# Designing a nanobody against a bacterial P-II nitrogen regulator

A glycine, with no side chain of its own, sits among the glutamates of a helical patch on a bacterial P-II family nitrogen regulator. That patch is the site this nanobody addresses. All structures and outcomes here are model predictions, and none comes from an experiment.

Target sequence: MSKLKLVVIILNKEEFLDELLEGFLELDVRGATVIDSVGMGQLIANVPIFGGLRSLMSGARPYNKTILTVVDEEKIKPIIDVFEQICGCLDDPGSGLVFVLPVDYARGLQDKALS

Starting nanobody: QVQLQESGGGLVQAGGSLRLSCAASERTSDVKGMGWFRQGPGKEREFAAAIRLKRGRTYYADSVKGRFTISRDNDKNTVYLQMNSLKPDDTAVYYCAAKLRIVDVNIGDESAWDYWGQGTQVTVSS

Folding the sequences together gives this model.
């Protein structure tokens, strides 16, 4: 029985989201939840909120995306490979962050063996 | 199905430049990337450059990095390979290739590419 893992992806360049999710579908990753998020480094690097310039900069939003997906352990390396192919090497500054947590129990995952 | 037509090959002296073009018969949502491979005399075909069509991220073999530039037109039906500072070792048949998948263990591997052009000869004389 494969061990389930929660993969958490911090995607700093939101323009790559659609392509990344398409890659996940090719890996038979059944679903992912995408959360709008803001990293501390992005807040520090931007103009202070009370400064009034955020509306002029909204086209280059400081937000990132946090992607959550529960997968079998064997999909972790393929997912990381897809992320790096699309978004850049994780060892490089500014590429984003991927980390993995064990999942002790999950329901609501679709079984693909029936098709 | 995608048909690929290369053009722009020819004879050039060392240090010169050439620009290759590859036109796809039809751009579909299925084509995710295009690229160039090359095969020199007596050598195996090797990766040169690639571009992801949606966002334009580029990839280069170490042997051409800094000298070759891959780009795409606004219609995303044609990609270009600008080859500068050409060397006799760049002499090869250059093949355009297209891929239907985003997932790709090794973009430099021929098995990652689904469609191939017939090739165009580039000859660099000393």

Numbering runs sequentially along each chain, not by an antibody scheme. Edited residues belong to the binder, and their contact partners to the target. Each trial is compared with the template, the best design so far, which changes only where stated.

Trial 1. Up, down or flat: predicted binding after Ile102 to Val? Result: Down. In CDR3, Ile102 rests against the target's Glu19, Glu22, Gly23 and Ile86, and its backbone hydrogen-bonds to Glu26. With valine, the model cannot place the binder reliably. Removing a methyl group probably underfills the space over Gly23.

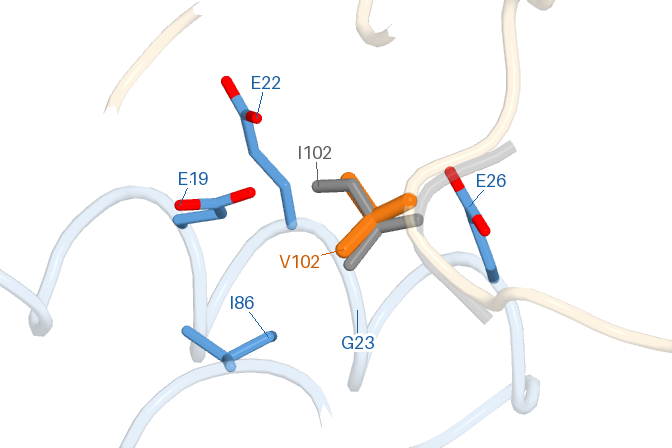
Ile102 to Val, old side chain gray and new orange, with target Glu19, Glu22, Gly23, Glu26 and Ile86 in blue. Dashes in these pictures mark polar contacts in a single prediction; a bond that most other predictions lack is treated as absent in the text.

Trial 2. What would you expect Ala112 to Asn to do to binding strength, if anything? Result: Probably nothing. Neither residue makes lasting contact with the target from this CDR3 position, so the added amide has no apparent partner there.

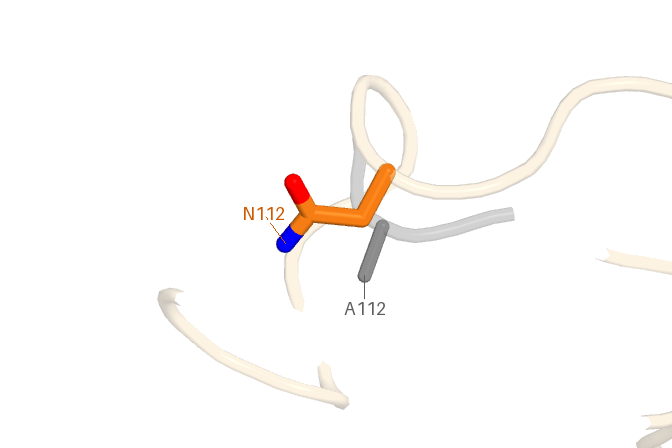
Ala112 to Asn, with no target residue near enough to draw.

Trial 3. A quick check on Arg57 to Tyr: gain, loss or wash? Result: A predicted loss. Arg57, in CDR2, hydrogen-bonds to the target backbone at Glu84 and Gln85. The tyrosine variant has no dependable pose, perhaps because a rigid ring cannot follow the path of a flexible polar chain.

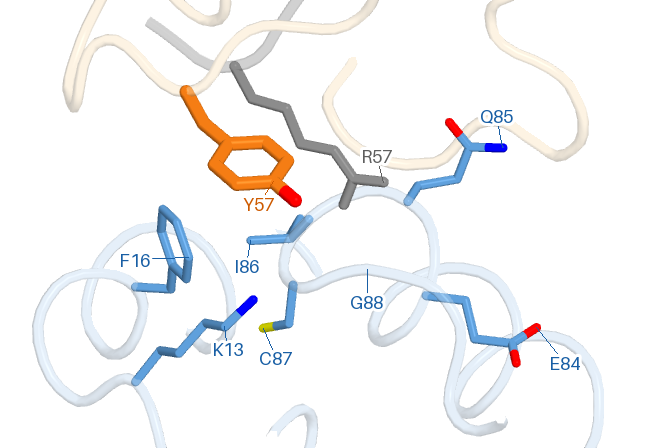
Arg57 to Tyr, near target Phe16, Glu84, Gln85 and Ile86.

Trial 4. Would Arg57 to Gly with Tyr59 to Trp tighten or loosen the modelled grip? Result: Loosen it. Both original CDR2 residues hydrogen-bond to the backbone of the target's Gln85, and the variant's placement is uncertain. Glycine removes a side chain while tryptophan trades a hydroxyl for bulk, so either could be responsible.

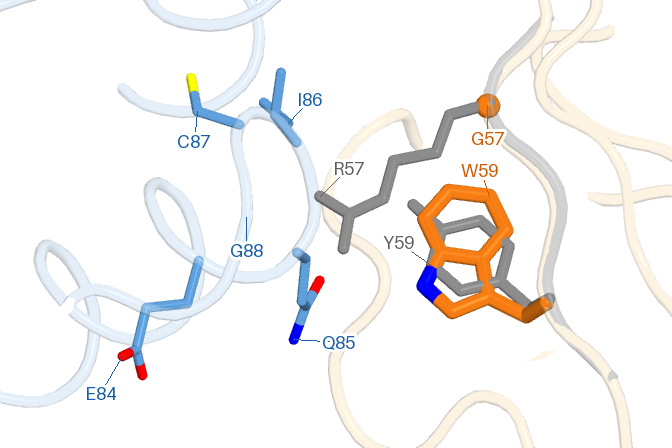
Arg57 to Gly and Tyr59 to Trp, overlaid on the earlier pose beside target Glu84 through Gly88.

Trial 5. If we introduce Arg55 to His and Ala112 to Asn, should we expect improvement? Result: Yes, improvement is expected. His55, in CDR2, keeps arginine's hydrogen bond to the Glu15 backbone and its packing against Glu15 and Phe16, and also meets Glu19. Asn112 stays clear of the target and was neutral alone, so the more compact histidine probably supplies the gain. Both edits enter the template.

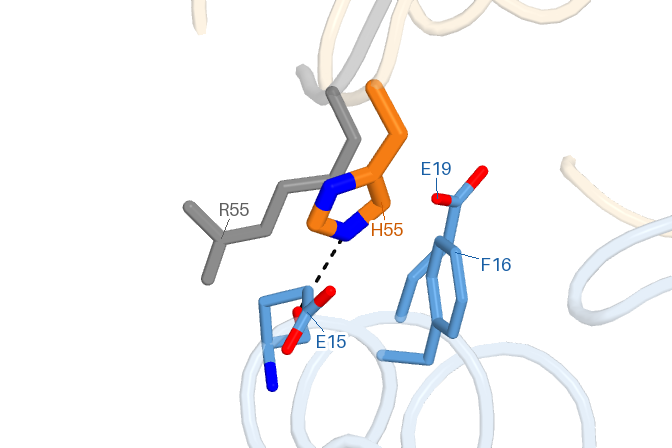
Arg55 to His, beside target Glu15, Phe16 and Glu19.

Trial 6. True or false: Ile102 to Leu would impair recognition of the target? Result: True, predicted recognition suffers greatly. Isoleucine's seat between the Gly23 helix and Ile86 gives way to an unreliable pose. Leucine is the same size but branches farther from the backbone, which suggests that shape matters here.

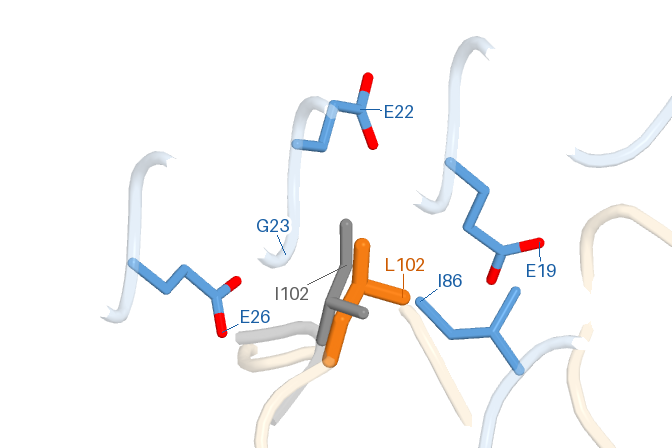
Ile102 to Leu, with target Glu19, Glu22, Gly23, Glu26 and Ile86.

Trial 7. Does predicted binding go up, go down or stay flat after Val103 to Ile? Result: Down. Val103, in CDR3, nestles against Gly23, Glu26, Leu27 and Val82, with a backbone hydrogen bond to Glu26. Isoleucine keeps these except for Gly23. Its extra methyl may hold the loop away from the helix.

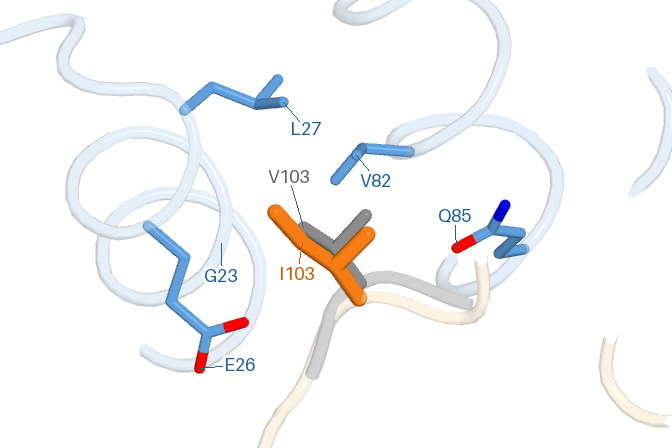
Val103 to Ile, with target Gly23, Glu26, Leu27 and Val82.

Trial 8. What effect, if any, would you expect Val105 to Pro to have on binding? Result: It probably strengthens it. Val105 has no persistent target contact, and proline only grazes Gln85, which hardly explains the gain. Proline restricts the backbone and may steady the neighbouring CDR3 contacts. Pro105 joins the template.

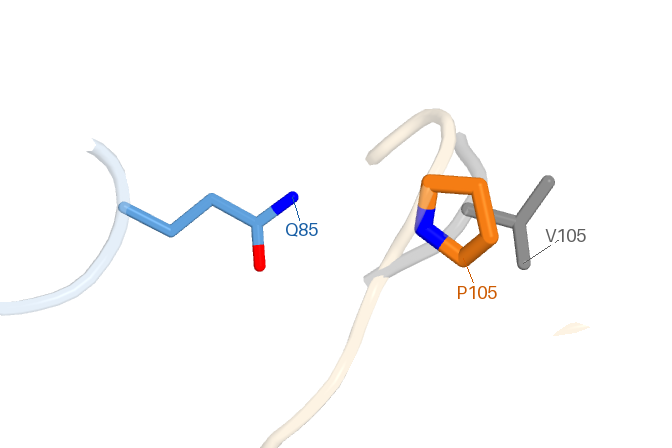
Val105 to Pro, near target Gln85.

Trial 9. Gain, loss or wash for Lys54 to Arg with Ile102 to Leu? Result: A large predicted loss. In CDR2, Lys54's salt bridge to Asp18 is replaced by an arginine bridge to Glu22 and packing against Glu19, while the binder's His55 gains a hydrogen bond to Glu19. Leu102 stays on the helix but loses Ile86. Leucine alone was already very costly, so arginine's own effect remains unclear.

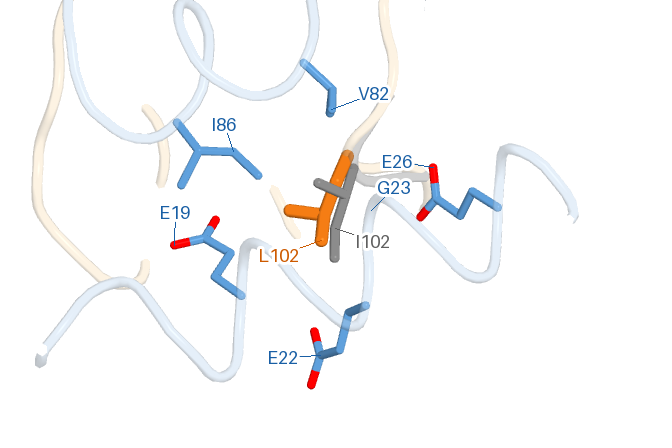
Ile102 to Leu, with target Glu19, Glu22, Gly23, Glu26 and Ile86.

Trial 10. With Pro105 in place, would Val103 to Ile tighten or loosen the modelled grip? Result: Loosen it. Isoleucine retains Glu26 and Leu27 but now loses Val82 as well as Gly23. The repeated decline suggests a hollow that valine already fills.

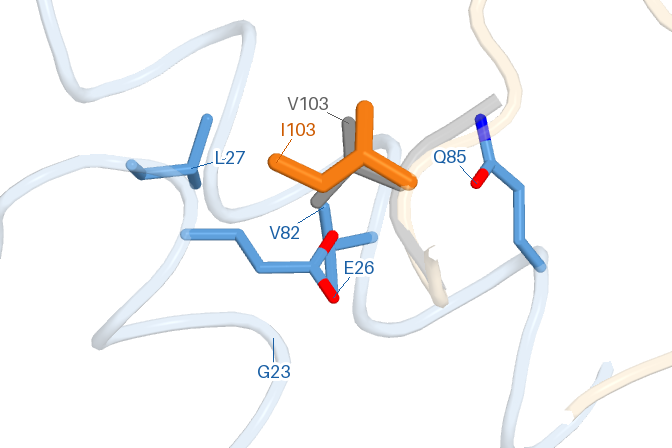
Val103 to Ile, with target Gly23, Glu26, Leu27, Val82 and Gln85.

Trial 11. Should we expect Tyr59 to Phe with Arg101 to His to improve the binder? Result: No, expect no meaningful change. Lacking the hydroxyl, Phe59 lies against Gln85 instead of hydrogen-bonding to its backbone. In CDR3, His101 only brushes Glu26, where arginine packed. The binder's Arg57 picks up a hydrogen bond to the Glu84 backbone, so small gains and losses may cancel.

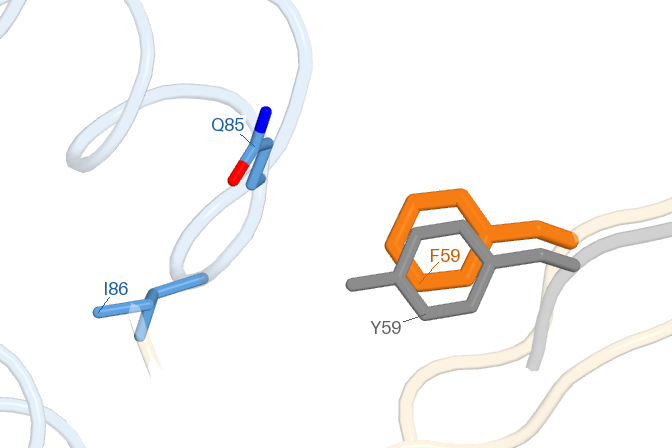
Tyr59 to Phe, beside target Gln85 and Ile86.

Trial 12. Is it true that His55 to Ser would impair recognition? Result: Not true, predicted recognition stays steady. Serine gives up the hydrogen bond to the Glu15 backbone, keeps Phe16 and hydrogen-bonds to Glu19. The binder's Arg52 now packs against Glu19, and its Lys54 forms a salt bridge with Glu22. These shifts may compensate, making histidine's ring dispensable.

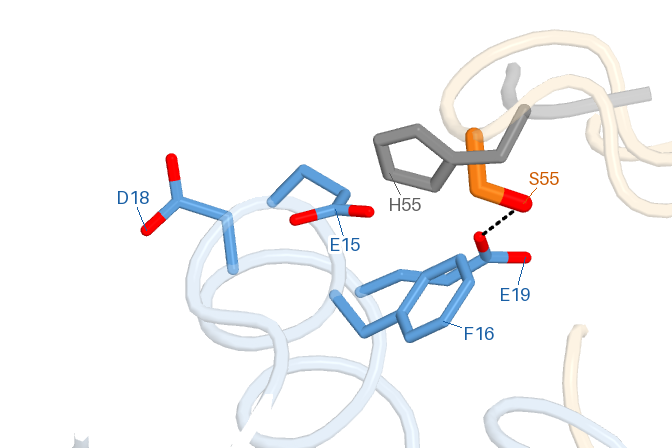
His55 to Ser, with target Glu15, Phe16, Asp18 and Glu19.

Trial 13. Up, down or flat: predicted binding after Arg57 to Gln? Result: Up, by a wide margin. Arginine hydrogen-bonds to the Gln85 backbone. Glutamine instead lies against Phe16 and hydrogen-bonds to Glu19 and the Ile86 backbone, while the binder's Tyr59 settles onto Gln85. The shorter, neutral amide seems to have the reach to link the two target helices. Gln57 joins the template.

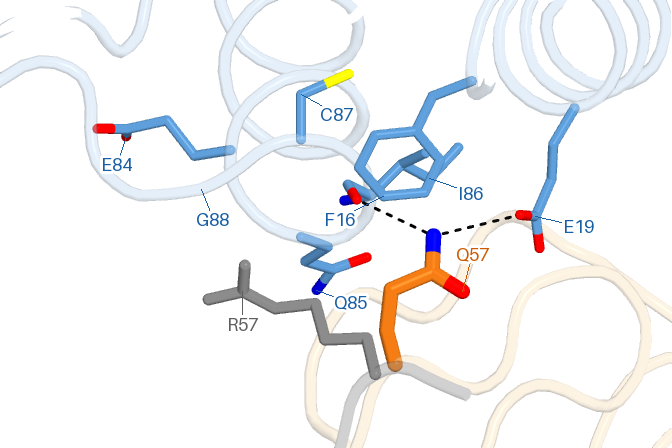
Arg57 to Gln, with target Phe16, Glu19, Gln85 and Ile86.

Trial 14. What would you expect Lys54 to Thr with Ile102 to Tyr to do to binding? Result: Probably weaken it greatly. Lys54 forms salt bridges with Asp18 and Glu22, and Ile102 sits over Gly23, whereas the variant yields no trustworthy pose. Threonine removes a useful charge and tyrosine may crowd the helix, but their effects cannot be separated.

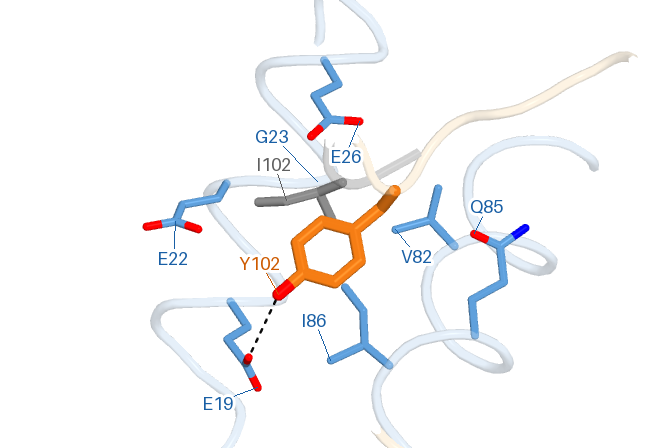
Ile102 to Tyr, with target Glu19, Glu22, Gly23, Glu26 and Ile86.

Trial 15. A quick check on Arg52 to Glu: gain, loss or wash? Result: A large predicted loss. Arg52, in CDR2, forms a salt bridge with Glu19 and a hydrogen bond with Gln85. With glutamate, the model finds no convincing placement. Reversing the charge probably turns attraction to Glu19 into repulsion.

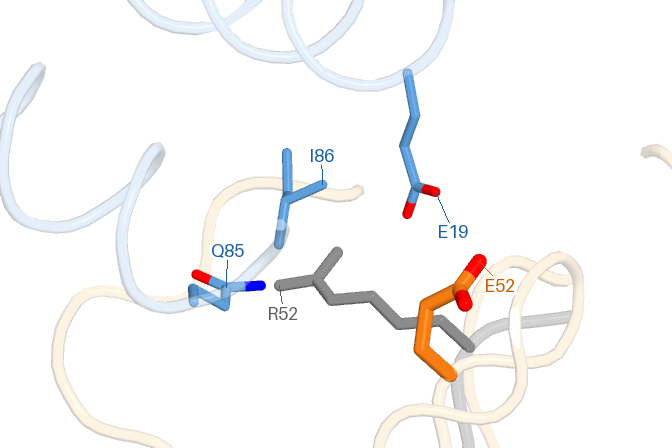
Arg52 to Glu, near target Glu19, Gln85 and Ile86.

Trial 16. Would Ile102 to Arg tighten or loosen the modelled grip? Result: Loosen it considerably. Arginine makes salt bridges with Glu19 and Glu22 and keeps the backbone hydrogen bond to Glu26, but abandons Gly23 and Ile86. Even on an acidic surface, charge pairing apparently cannot replace a close nonpolar fit.

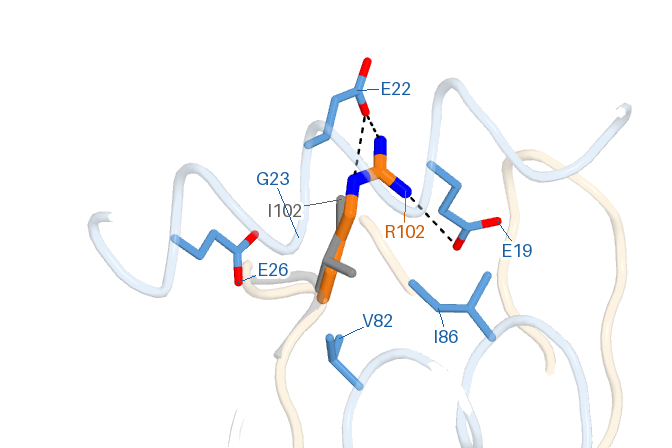
Ile102 to Arg, with target Glu19, Glu22, Gly23, Glu26 and Ile86.

Trial 17. If we introduce Gln57 to His and Arg101 to Asn, should we expect improvement? Result: No, expect a steep decline. His57 loses glutamine's Phe16 contact and its hydrogen bonds, merely skimming Gln85, Ile86 and Gly88. Asn101 still rests on Glu26, though without arginine's charge. The contacts point toward position 57, but neither edit is tested alone.

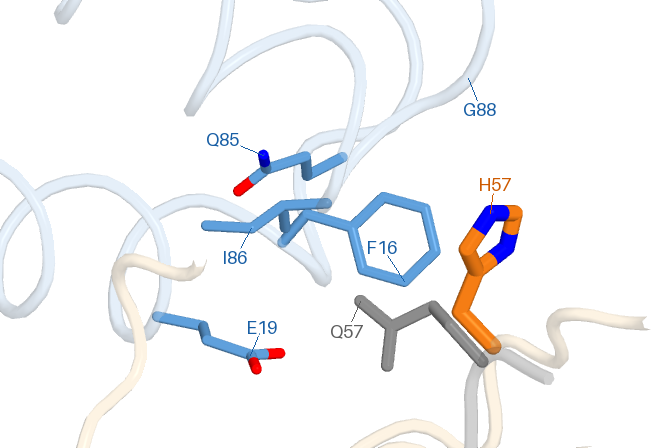
Gln57 to His, with target Phe16, Glu19, Gln85, Ile86 and Gly88.

The best design is the template from trial 13, which carries Arg55 to His, Arg57 to Gln, Val105 to Pro and Ala112 to Asn. It is predicted to bind far better than the start, with a confidently modelled interface.

Final nanobody: QVQLQESGGGLVQAGGSLRLSCAASERTSDVKGMGWFRQGPGKEREFAAAIRLKHGQTYYADSVKGRFTISRDNDKNTVYLQMNSLKPDDTAVYYCAAKLRIVDPNIGDESNWDYWGQGTQVTVSS

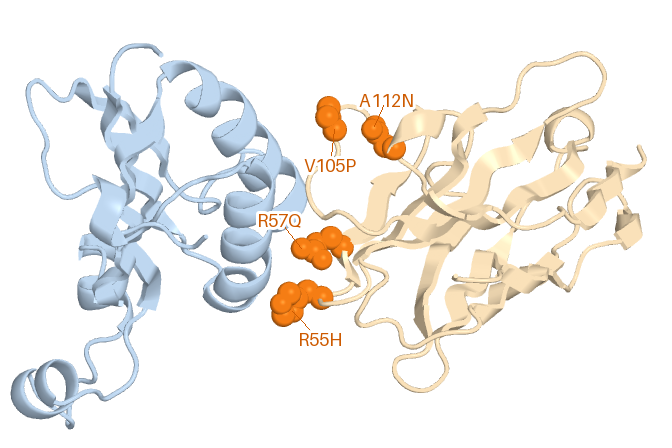
The final complex, target pale blue and binder pale orange, with side chains that differ from the start as orange spheres.

For this target, the predictions favor a closely fitted nonpolar centre: the binder's Ile102 and Val103 over the target's Gly23, reaching Ile86, Leu27 and Val82, with their backbones hydrogen-bonded to Glu26. Around it they favor positive charge, with the binder's Arg52 facing Glu19, and its Lys32 and Lys54 facing Glu22 and Asp18, although neither lysine is tested alone.

They also favor glutamine at binder position 57 to link Phe16, Glu19 and Ile86, a compact polar residue such as histidine or serine at 55, and proline at 105. Phenylalanine at 59 and histidine at 101 are tolerated together, and 112 accepts alanine or asparagine. The changes to avoid, by these predictions, are resizing, reshaping or charging the side chain at 102, enlarging 103, placing an acid at 52, and probably putting a ring at 57.